The target is a bacterial pyridoxamine 5'-phosphate oxidase family protein, and the binder is a nanobody.

Target sequence: MIIVEKAGELIAKSSEITLASINENGYPRICVLSKTKSEGIRKLWVSTGTNSVKVRHFIENPKASACICIDGNSITLLGRVSIMQDPIIKKEMWLDWFINHYSGGIDDPNYCILEFETIEATLWIDGEFVTVGGDQI
Starting nanobody: QVQLQESGGGLVQAGGSLRLSCVASGRTSGITMIVWFRQAPGKERKFVAAITGSLIFYAESVKGRFTISRDNAKNTVHLQMNSLKPEDTAVYYCHSRSSGGLPDYWGKGTQVTVSS

Here is the predicted structure of the unmutated complex.
Amino acid sequence: MIIVEKAGELIAKSSEITLASINENGYPRICVLSKTKSEGIRKLWVSTGTNSVKVRHFIENPKASACICIDGNSITLLGRVSIMQDPIIKKEMWLDWFINHYSGGIDDPNYCILEFETIEATLWIDGEFVTVGGDQI
Amino acid sequence: QVQLQESGGGLVQAGGSLRLSCVASGRTSGITMIVWFRQAPGKERKFVAAITGSLIFYAESVKGRFTISRDNAKNTVHLQMNSLKPEDTAVYYCHSRSSGGLPDYWGKGTQVTVSS
């Protein structure tokens, strides 16, 4: 679908995403995270601390939502978060300025990459409004 | 399909120890994380510990007393529970998380009872 392709391009241009996790009491908790990579609307990767509140939430409950707002367009994603274990991928996603947060470098135990995998997307792009899921992702 | 089988539960006095095991069988290649949950009577199911690759996580209430480990040769995850308290009394469930749209699974649980 053309609108899904446009959504993927908008996400690729964005350096940050808003990500929601579910806390132990069932309330959503939202934070802004640096996006390190994306593949269309299907997958997004972000960096965070291993010991952060959001990582604890995703260990307990992988359900998540992400939002990107750019140039009057809105992309809302429902999905699941996994903790990225592959050291090759973690090395690939390392940015030079991360040393200021992860002083042990790529092997810093606090360096954590989260993978967001989309199940459903609601798109408001150039005056069009659609919700997509399944094979449309 | 994945099947998870817990074992090692039982009755123990406060201050004692138990070792739980979770054996995964079937199509396990999609599993990215094994999580232990527990559920006390009349309470919500609560997180205990998780292992994913080399990363290990504990609930604050068990940190320092419980140790999660994995034996890849036996496709088994263990939960060593030391310094047990009556508050640890619950059914303990093994839970698998998968990626790539594959389903998650739950074991049937194993009862742990800690007497004072």

Every structure and every verdict on binding below is computed by a model, not measured in a laboratory. Residues are numbered sequentially along each chain, not by an antibody scheme.

## R97F in CDR3

Arg97 of the nanobody sits in CDR3. Its side chain hydrogen-bonds to the backbone of the target's Phe58, Ile59 and Glu60, and it also lies against the target's Pro62. What happens if a phenylalanine takes its place?

Predicted binding is much weaker. A variant becomes the parent for later ones only when it is predicted to bind better, so the starting nanobody remains the parent. The model cannot place this variant reliably, so no contacts can be read for Phe97. A likely reason is that phenylalanine, though large, has no polar group in its side chain to replace arginine's hydrogen bonds.

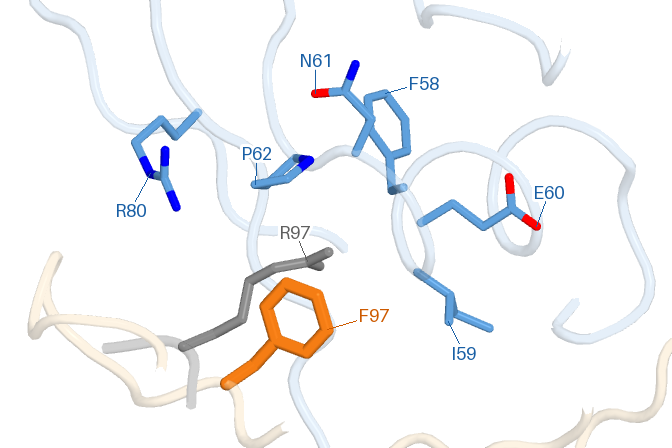
R97F in close-up, with the old side chain in gray, the new one in orange and the target's residues, including Phe58, Ile59, Glu60 and Pro62, in blue. Here and below, any dashes link polar atoms that lie close in one sampled model; the text counts only contacts that most of the models share.

## S99V in CDR3

Ser99, also in CDR3, makes only slight contact with the target's Glu117. Does it matter if this small polar residue becomes a small nonpolar one, valine?

Hardly at all: the modelled interface is about as good as before, and the parent stays. Val99 lightly touches the target's Ser82, Glu115 and Glu117. Since serine was doing little here, there was probably little to lose.

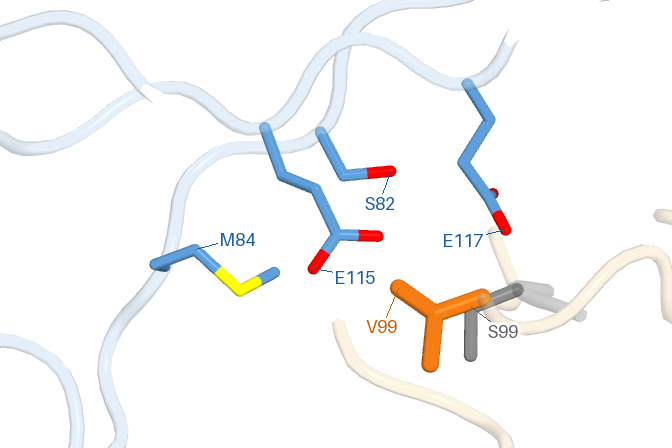
S99V in close-up, with the target's Ser82, Met84, Glu115 and Glu117.

## G53N in CDR2

Gly53 lies in CDR2, where it just reaches the target's Gln85. Asparagine would add a polar side chain next to a polar target residue. Is that a gain?

The mutation is predicted to impair binding. Asn53 holds no lasting contact with the target, although the neighboring Ser54 gains a hydrogen bond to Gln85 and the backbone of Gly101 gains one to the target's Glu117. These contacts do not explain the loss. Perhaps this spot simply has no room for a side chain.

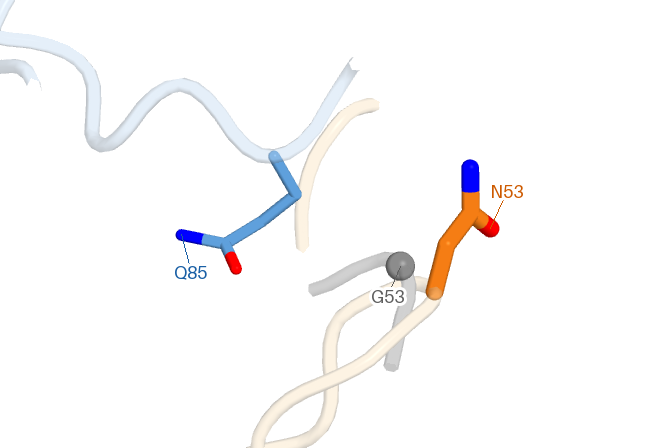
G53N in close-up, with the target's Gln85.

## F57K in CDR2

Phe57 in CDR2 rests against the target's Thr50, Val55, Ile59 and Ile83, a mostly nonpolar set. What if it becomes lysine, which is long but charged?

The modelled interface deteriorates. Lys57 forms a hydrogen bond to the target's Asn51 and keeps its contact with Ile59, but the contacts with Thr50, Val55 and Ile83 are gone. A charged side chain is probably a poor substitute for an aromatic one among nonpolar neighbors.

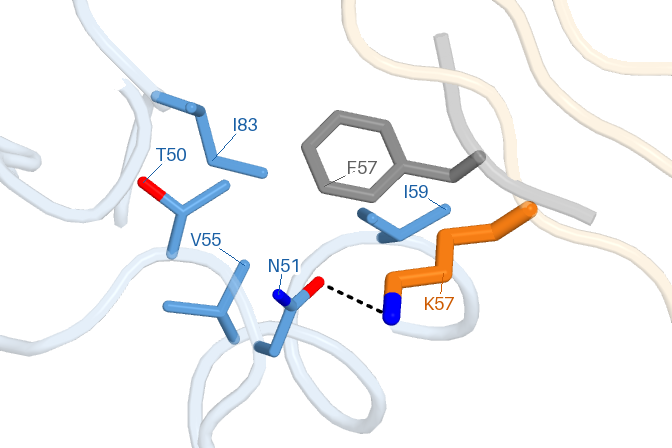
F57K in close-up, with the target's Thr50, Asn51, Val55, Ile59 and Ile83.

## D104P in CDR3

Asp104, near the end of CDR3, forms a salt bridge with the target's Arg80. How does the nanobody fare with proline there?

Much worse: predicted binding drops sharply. The model gives no trustworthy placement for the variant, so Pro104's surroundings remain unknown. The likeliest cause is the missing negative charge, which leaves Arg80 without its partner.

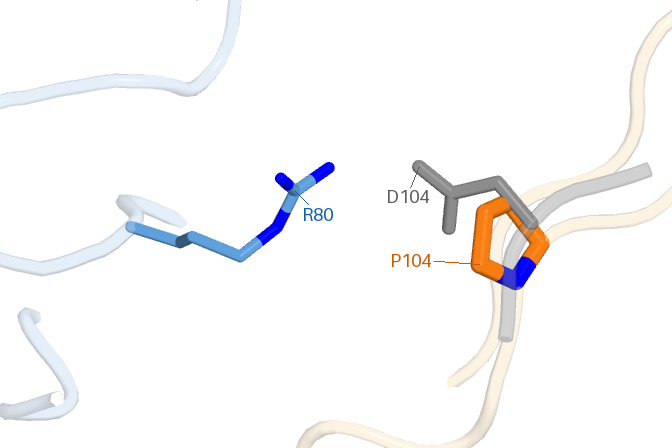
D104P in close-up, with the target's Arg80.

## D104N in CDR3

The same aspartate can be changed more gently. Asparagine is almost the same size and still polar, but it is neutral. Is that close enough to stand in for the salt bridge to the target's Arg80?

It is not, by this prediction; binding is again expected to be much weaker. Asn104 only grazes the target's Pro62 and Arg80, and a new hydrogen bond from the backbone of Gly101 to Glu117 does not make up for it. With size nearly unchanged, the loss seems to come from the charge.

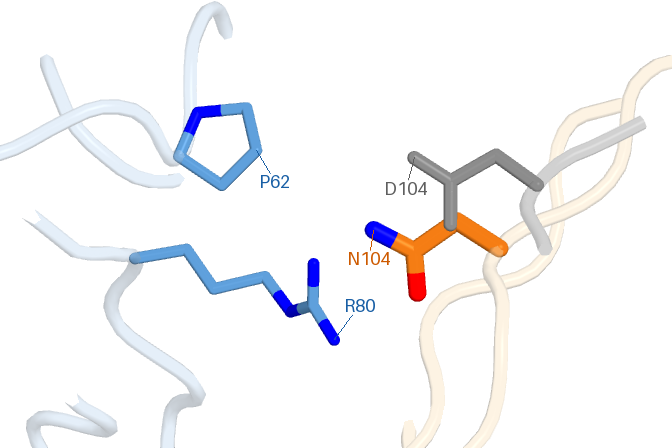
D104N in close-up, with the target's Pro62 and Arg80.

## R97T in CDR3

Back at Arg97, whose side chain bonds to the backbone of the target's Phe58, Ile59 and Glu60, threonine offers a polar group on a much shorter side chain. Can it do the job?

The variant is predicted to bind far less well than the parent. Once more the complex cannot be modelled with confidence, so there are no new contacts to describe. Threonine can form hydrogen bonds, but it is probably too short to replace arginine, and it carries no charge.

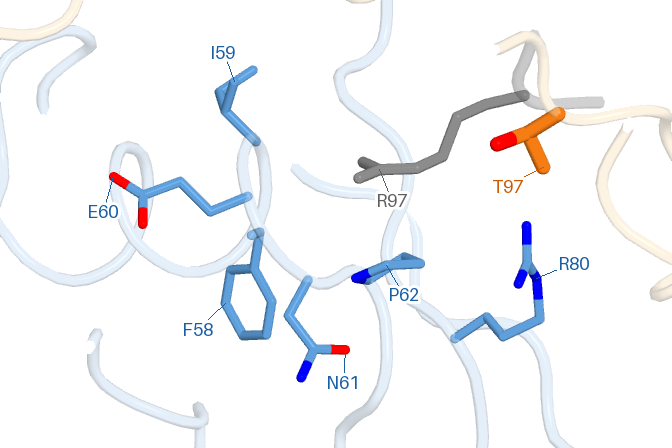
R97T in close-up, laid onto the parent's pose, with the target's Phe58, Ile59, Glu60, Asn61, Pro62 and Arg80.

## S98V in CDR3

Ser98 follows Arg97 in CDR3 and is only in slight contact with the target's Arg80. What does valine do here?

It is predicted to impair binding. Val98 has no stable contact with the target, and the backbone hydrogen bond to the target's Glu117 passes from Gly100 to Gly101. One plausible reason is that a nonpolar side chain suits the neighborhood of a charged arginine less well than serine does.

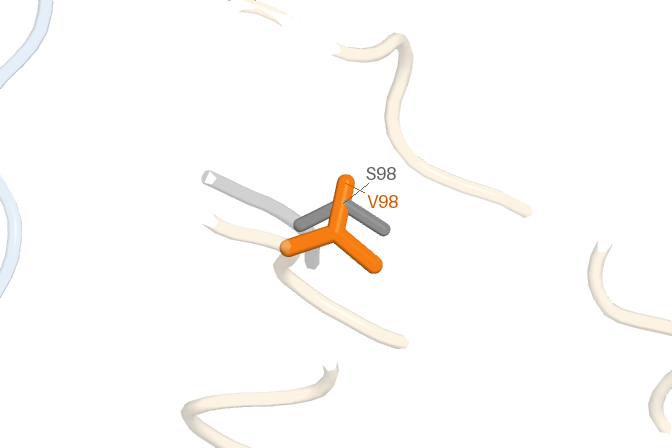
S98V in close-up, with no target residue close enough to be drawn.

## T52H in CDR2

Thr52 in CDR2 lies against the target's Gln85. Histidine is larger and can also form hydrogen bonds. Does the extra reach help?

Predicted binding is weaker, even though His52 gains contacts: its side chain hydrogen-bonds to the backbone of the target's Ile83 and touches both Ile83 and Gln85. Meanwhile, the backbone bond to Glu117 again moves from Gly100 to Gly101. The contacts alone do not account for the result; the larger side chain may disturb its surroundings.

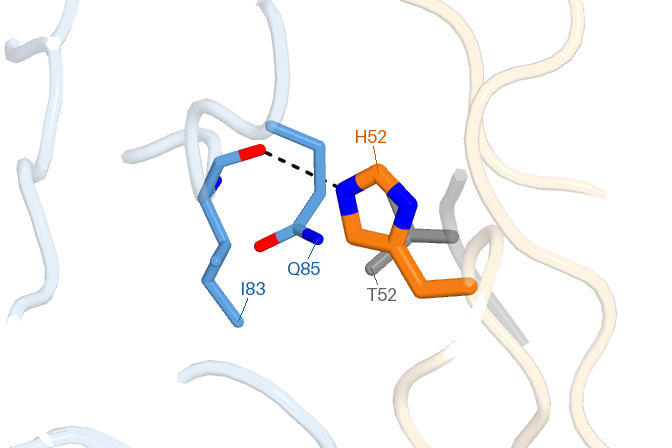
T52H in close-up, with the target's Ile83 and Gln85.

## G53I in CDR2

Gly53, which just reaches the target's Gln85, can also be given a bulky nonpolar side chain. Does isoleucine work here?

The modelled interface deteriorates, and the parent is kept. The backbone of Ile53 does form a hydrogen bond to Gln85, so the listed contacts do not explain the decline. As with asparagine, added size at a glycine position is a possible cause.

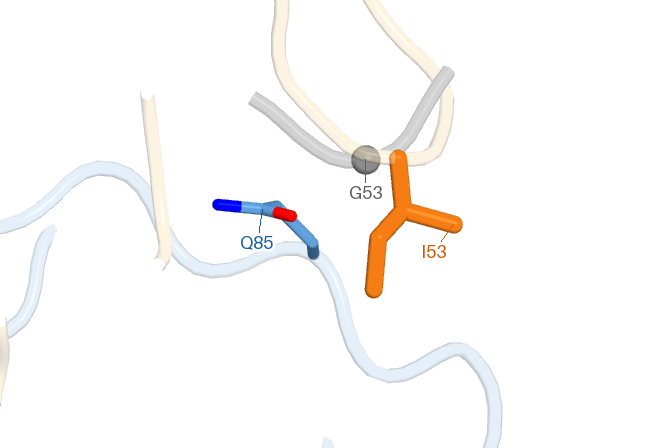
G53I in close-up, with the target's Gln85.

## G101Y in CDR3

Gly101 in CDR3 makes slight contact with the target's Glu117. Tyrosine is common in antibody binding sites, being both aromatic and polar. What does it bring here?

New contacts, but weaker predicted binding. The side chain of Tyr101 hydrogen-bonds to the backbone of the target's Thr118 and lies against Ile119. Why this fails to help is not visible in the contacts; perhaps so large a side chain costs more than it earns.

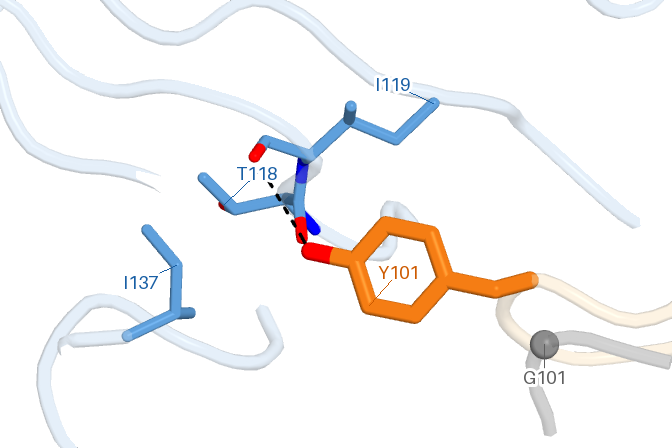
G101Y in close-up, with the target's Thr118, Ile119 and Ile137.

## R97I in CDR3

Arg97 is changed once more, this time to isoleucine, which is nonpolar and branched. Can it hold the place of a side chain that bonds to the backbone of the target's Phe58, Ile59 and Glu60 and touches Pro62?

Predicted binding falls steeply. No dependable position emerges for Ile97, so its contacts are unknown. Isoleucine's side chain has neither charge nor hydrogen-bonding groups, which probably matters more than any fit it might find against Pro62.

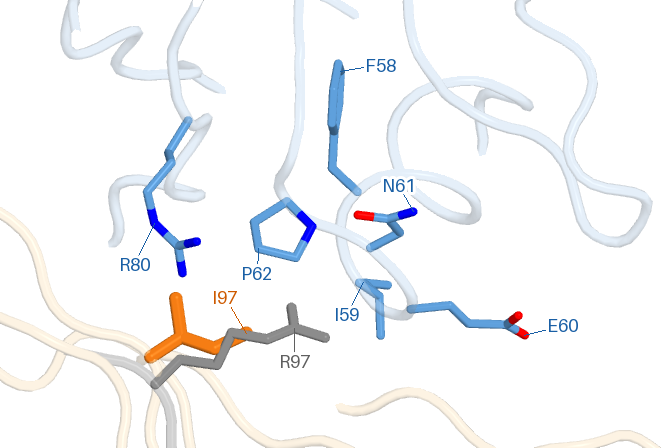
R97I in close-up, with the target's Phe58, Ile59, Glu60, Asn61, Pro62 and Arg80.

## A50P in CDR2

Ala50, at the start of CDR2, only brushes the target's Ile59. Proline is somewhat larger, still nonpolar, and rigid. What follows from the swap?

The mutation is predicted to improve binding, so Pro50 is carried forward in a new parent. Pro50 now sits firmly against Ile59. Around it, Met33 shifts from Ile59 to the target's Ile83, the backbone of Phe47 gains a hydrogen bond to Glu60, and Phe57 trades Thr50 for Arg56. The larger nonpolar surface against Ile59 is a likely reason.

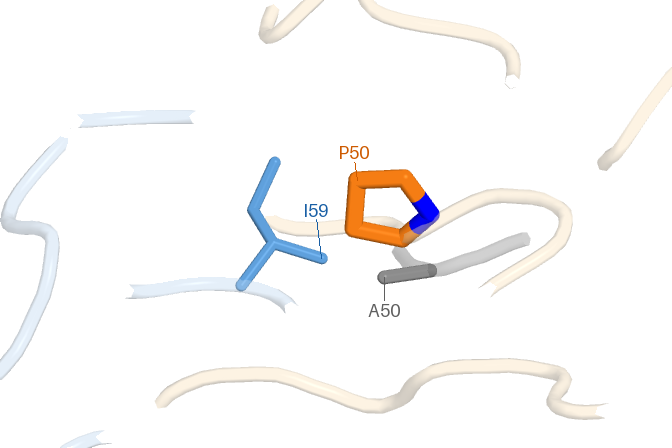
A50P in close-up, with the target's Ile59.

## F57P in CDR2

In the new parent, Phe57 lies against the target's Val55, Arg56 and Ile59. Does proline, smaller but also nonpolar, serve as well?

About as well: predicted binding barely changes, and the parent keeps its phenylalanine. Pro57 contacts Thr50 and Ile59, while nearby Leu55 loses its contact with the target's Gln85. Staying nonpolar against Ile59 may be what lets proline pass.

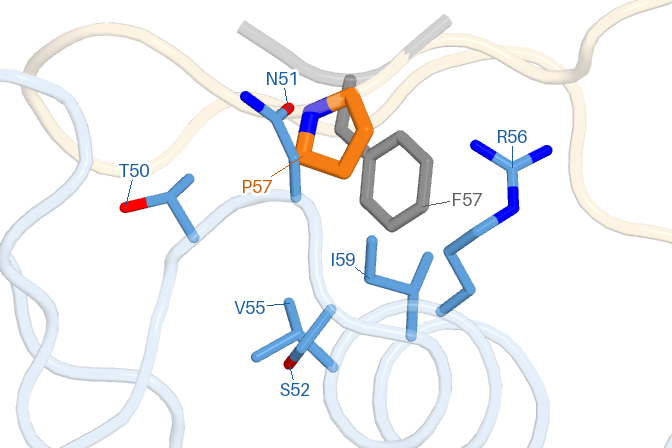
F57P in close-up, with the target's Thr50, Asn51, Ser52, Val55, Arg56 and Ile59.

## P50E in CDR2

Pro50 now rests against the target's Ile59. What if this position carries a negative charge instead, as glutamate?

The modelled interface deteriorates badly. The model is not sure where the variant sits, so Glu50's contacts cannot be given. A charged side chain facing a nonpolar isoleucine is the probable problem.

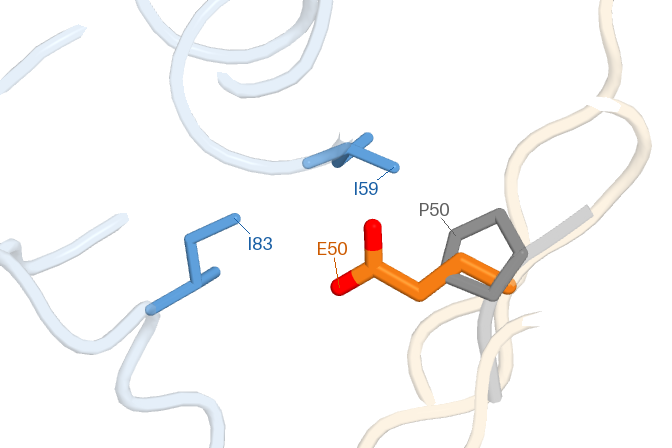
P50E in close-up, laid onto the parent's pose, with the target's Ile59 and Ile83.

## R97F beside Pro50

R97F can be tried again now that Pro50 is in place. Arg97 still bonds through its side chain to the backbone of the target's Phe58, Ile59 and Glu60 and still touches Pro62. Does the new background make phenylalanine acceptable?

It does not: binding is predicted to be much weaker, as before, and again without a pose that can be relied on. Pro50 apparently cannot compensate for arginine's lost hydrogen bonds.

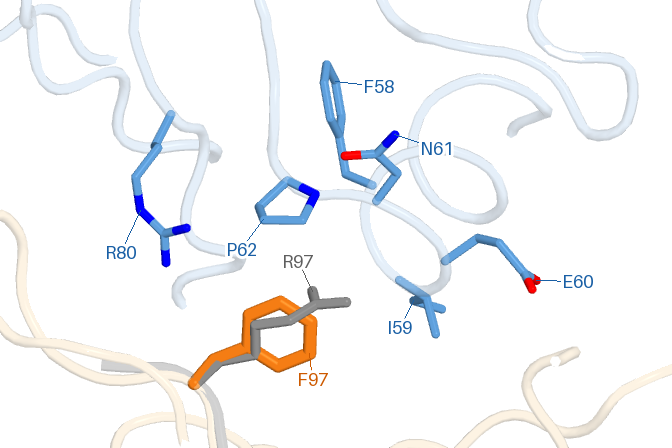
R97F in close-up, laid onto the parent's pose, with the target's Phe58, Ile59, Glu60, Asn61, Pro62 and Arg80.

## S99T in CDR3

Ser99 lightly touches the target's Ser82, Glu115 and Glu117. Threonine keeps the hydroxyl group and adds a methyl. Is so small a mutation noticeable?

It is, and predicted binding is stronger; Thr99 joins Pro50 in the design. Thr99 hydrogen-bonds to both Glu115 and Glu117. Valine, similar in shape but without the hydroxyl, made no real difference in the earlier parent, so the hydroxyl probably matters here.

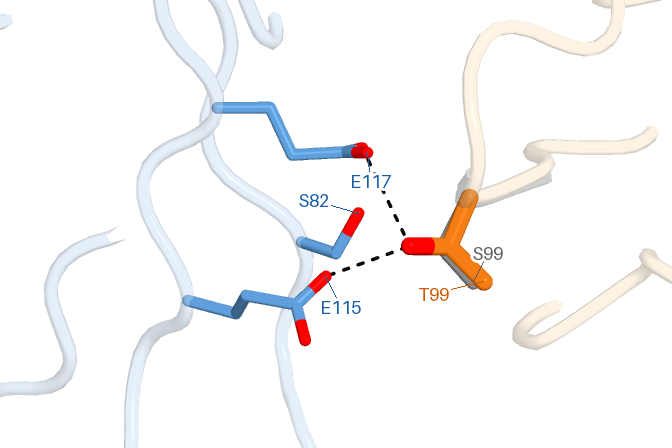
S99T in close-up, with the target's Ser82, Glu115 and Glu117.

The best design overall is therefore the starting nanobody with A50P + S99T, and it is predicted to bind much more strongly than the start.

Best design: QVQLQESGGGLVQAGGSLRLSCVASGRTSGITMIVWFRQAPGKERKFVAPITGSLIFYAESVKGRFTISRDNAKNTVHLQMNSLKPEDTAVYYCHSRSTGGLPDYWGKGTQVTVSS

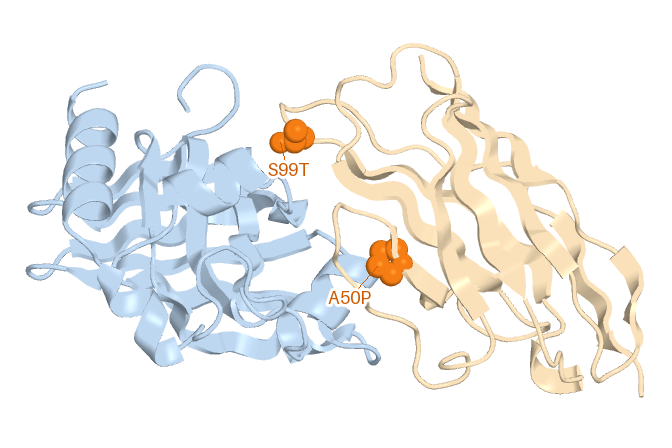
The whole complex, with the target in pale blue, the nanobody in pale orange and the side chains that differ from the start as orange spheres.

## What this target wants from a binder

The predictions favor two charged anchors in CDR3. Position 97 needs arginine, long and able to hydrogen-bond to the backbone of the target's Phe58, Ile59 and Glu60; phenylalanine, threonine and isoleucine all fail there. Position 104 needs the negative charge of aspartate opposite the target's Arg80, since even neutral asparagine is not enough.

CDR2 faces a nonpolar patch around the target's Ile59. Position 50 favors a compact nonpolar residue, proline over alanine, and rejects glutamate. Position 57 accepts phenylalanine or proline but not lysine, though these were tested in different parents. Met33 and Phe47 also contact this patch, but no mutation tests them.

Position 99 is forgiving, and threonine is the best choice seen, with its hydrogen bonds to the target's Glu115 and Glu117. At position 98, serine is favored over valine.

Finally, avoid adding bulk at Thr52, Gly53 and Gly101. Every larger residue tried there is predicted to weaken binding, even where it gains contacts, and the reason remains uncertain. A new contact is not by itself a sign of a better binder.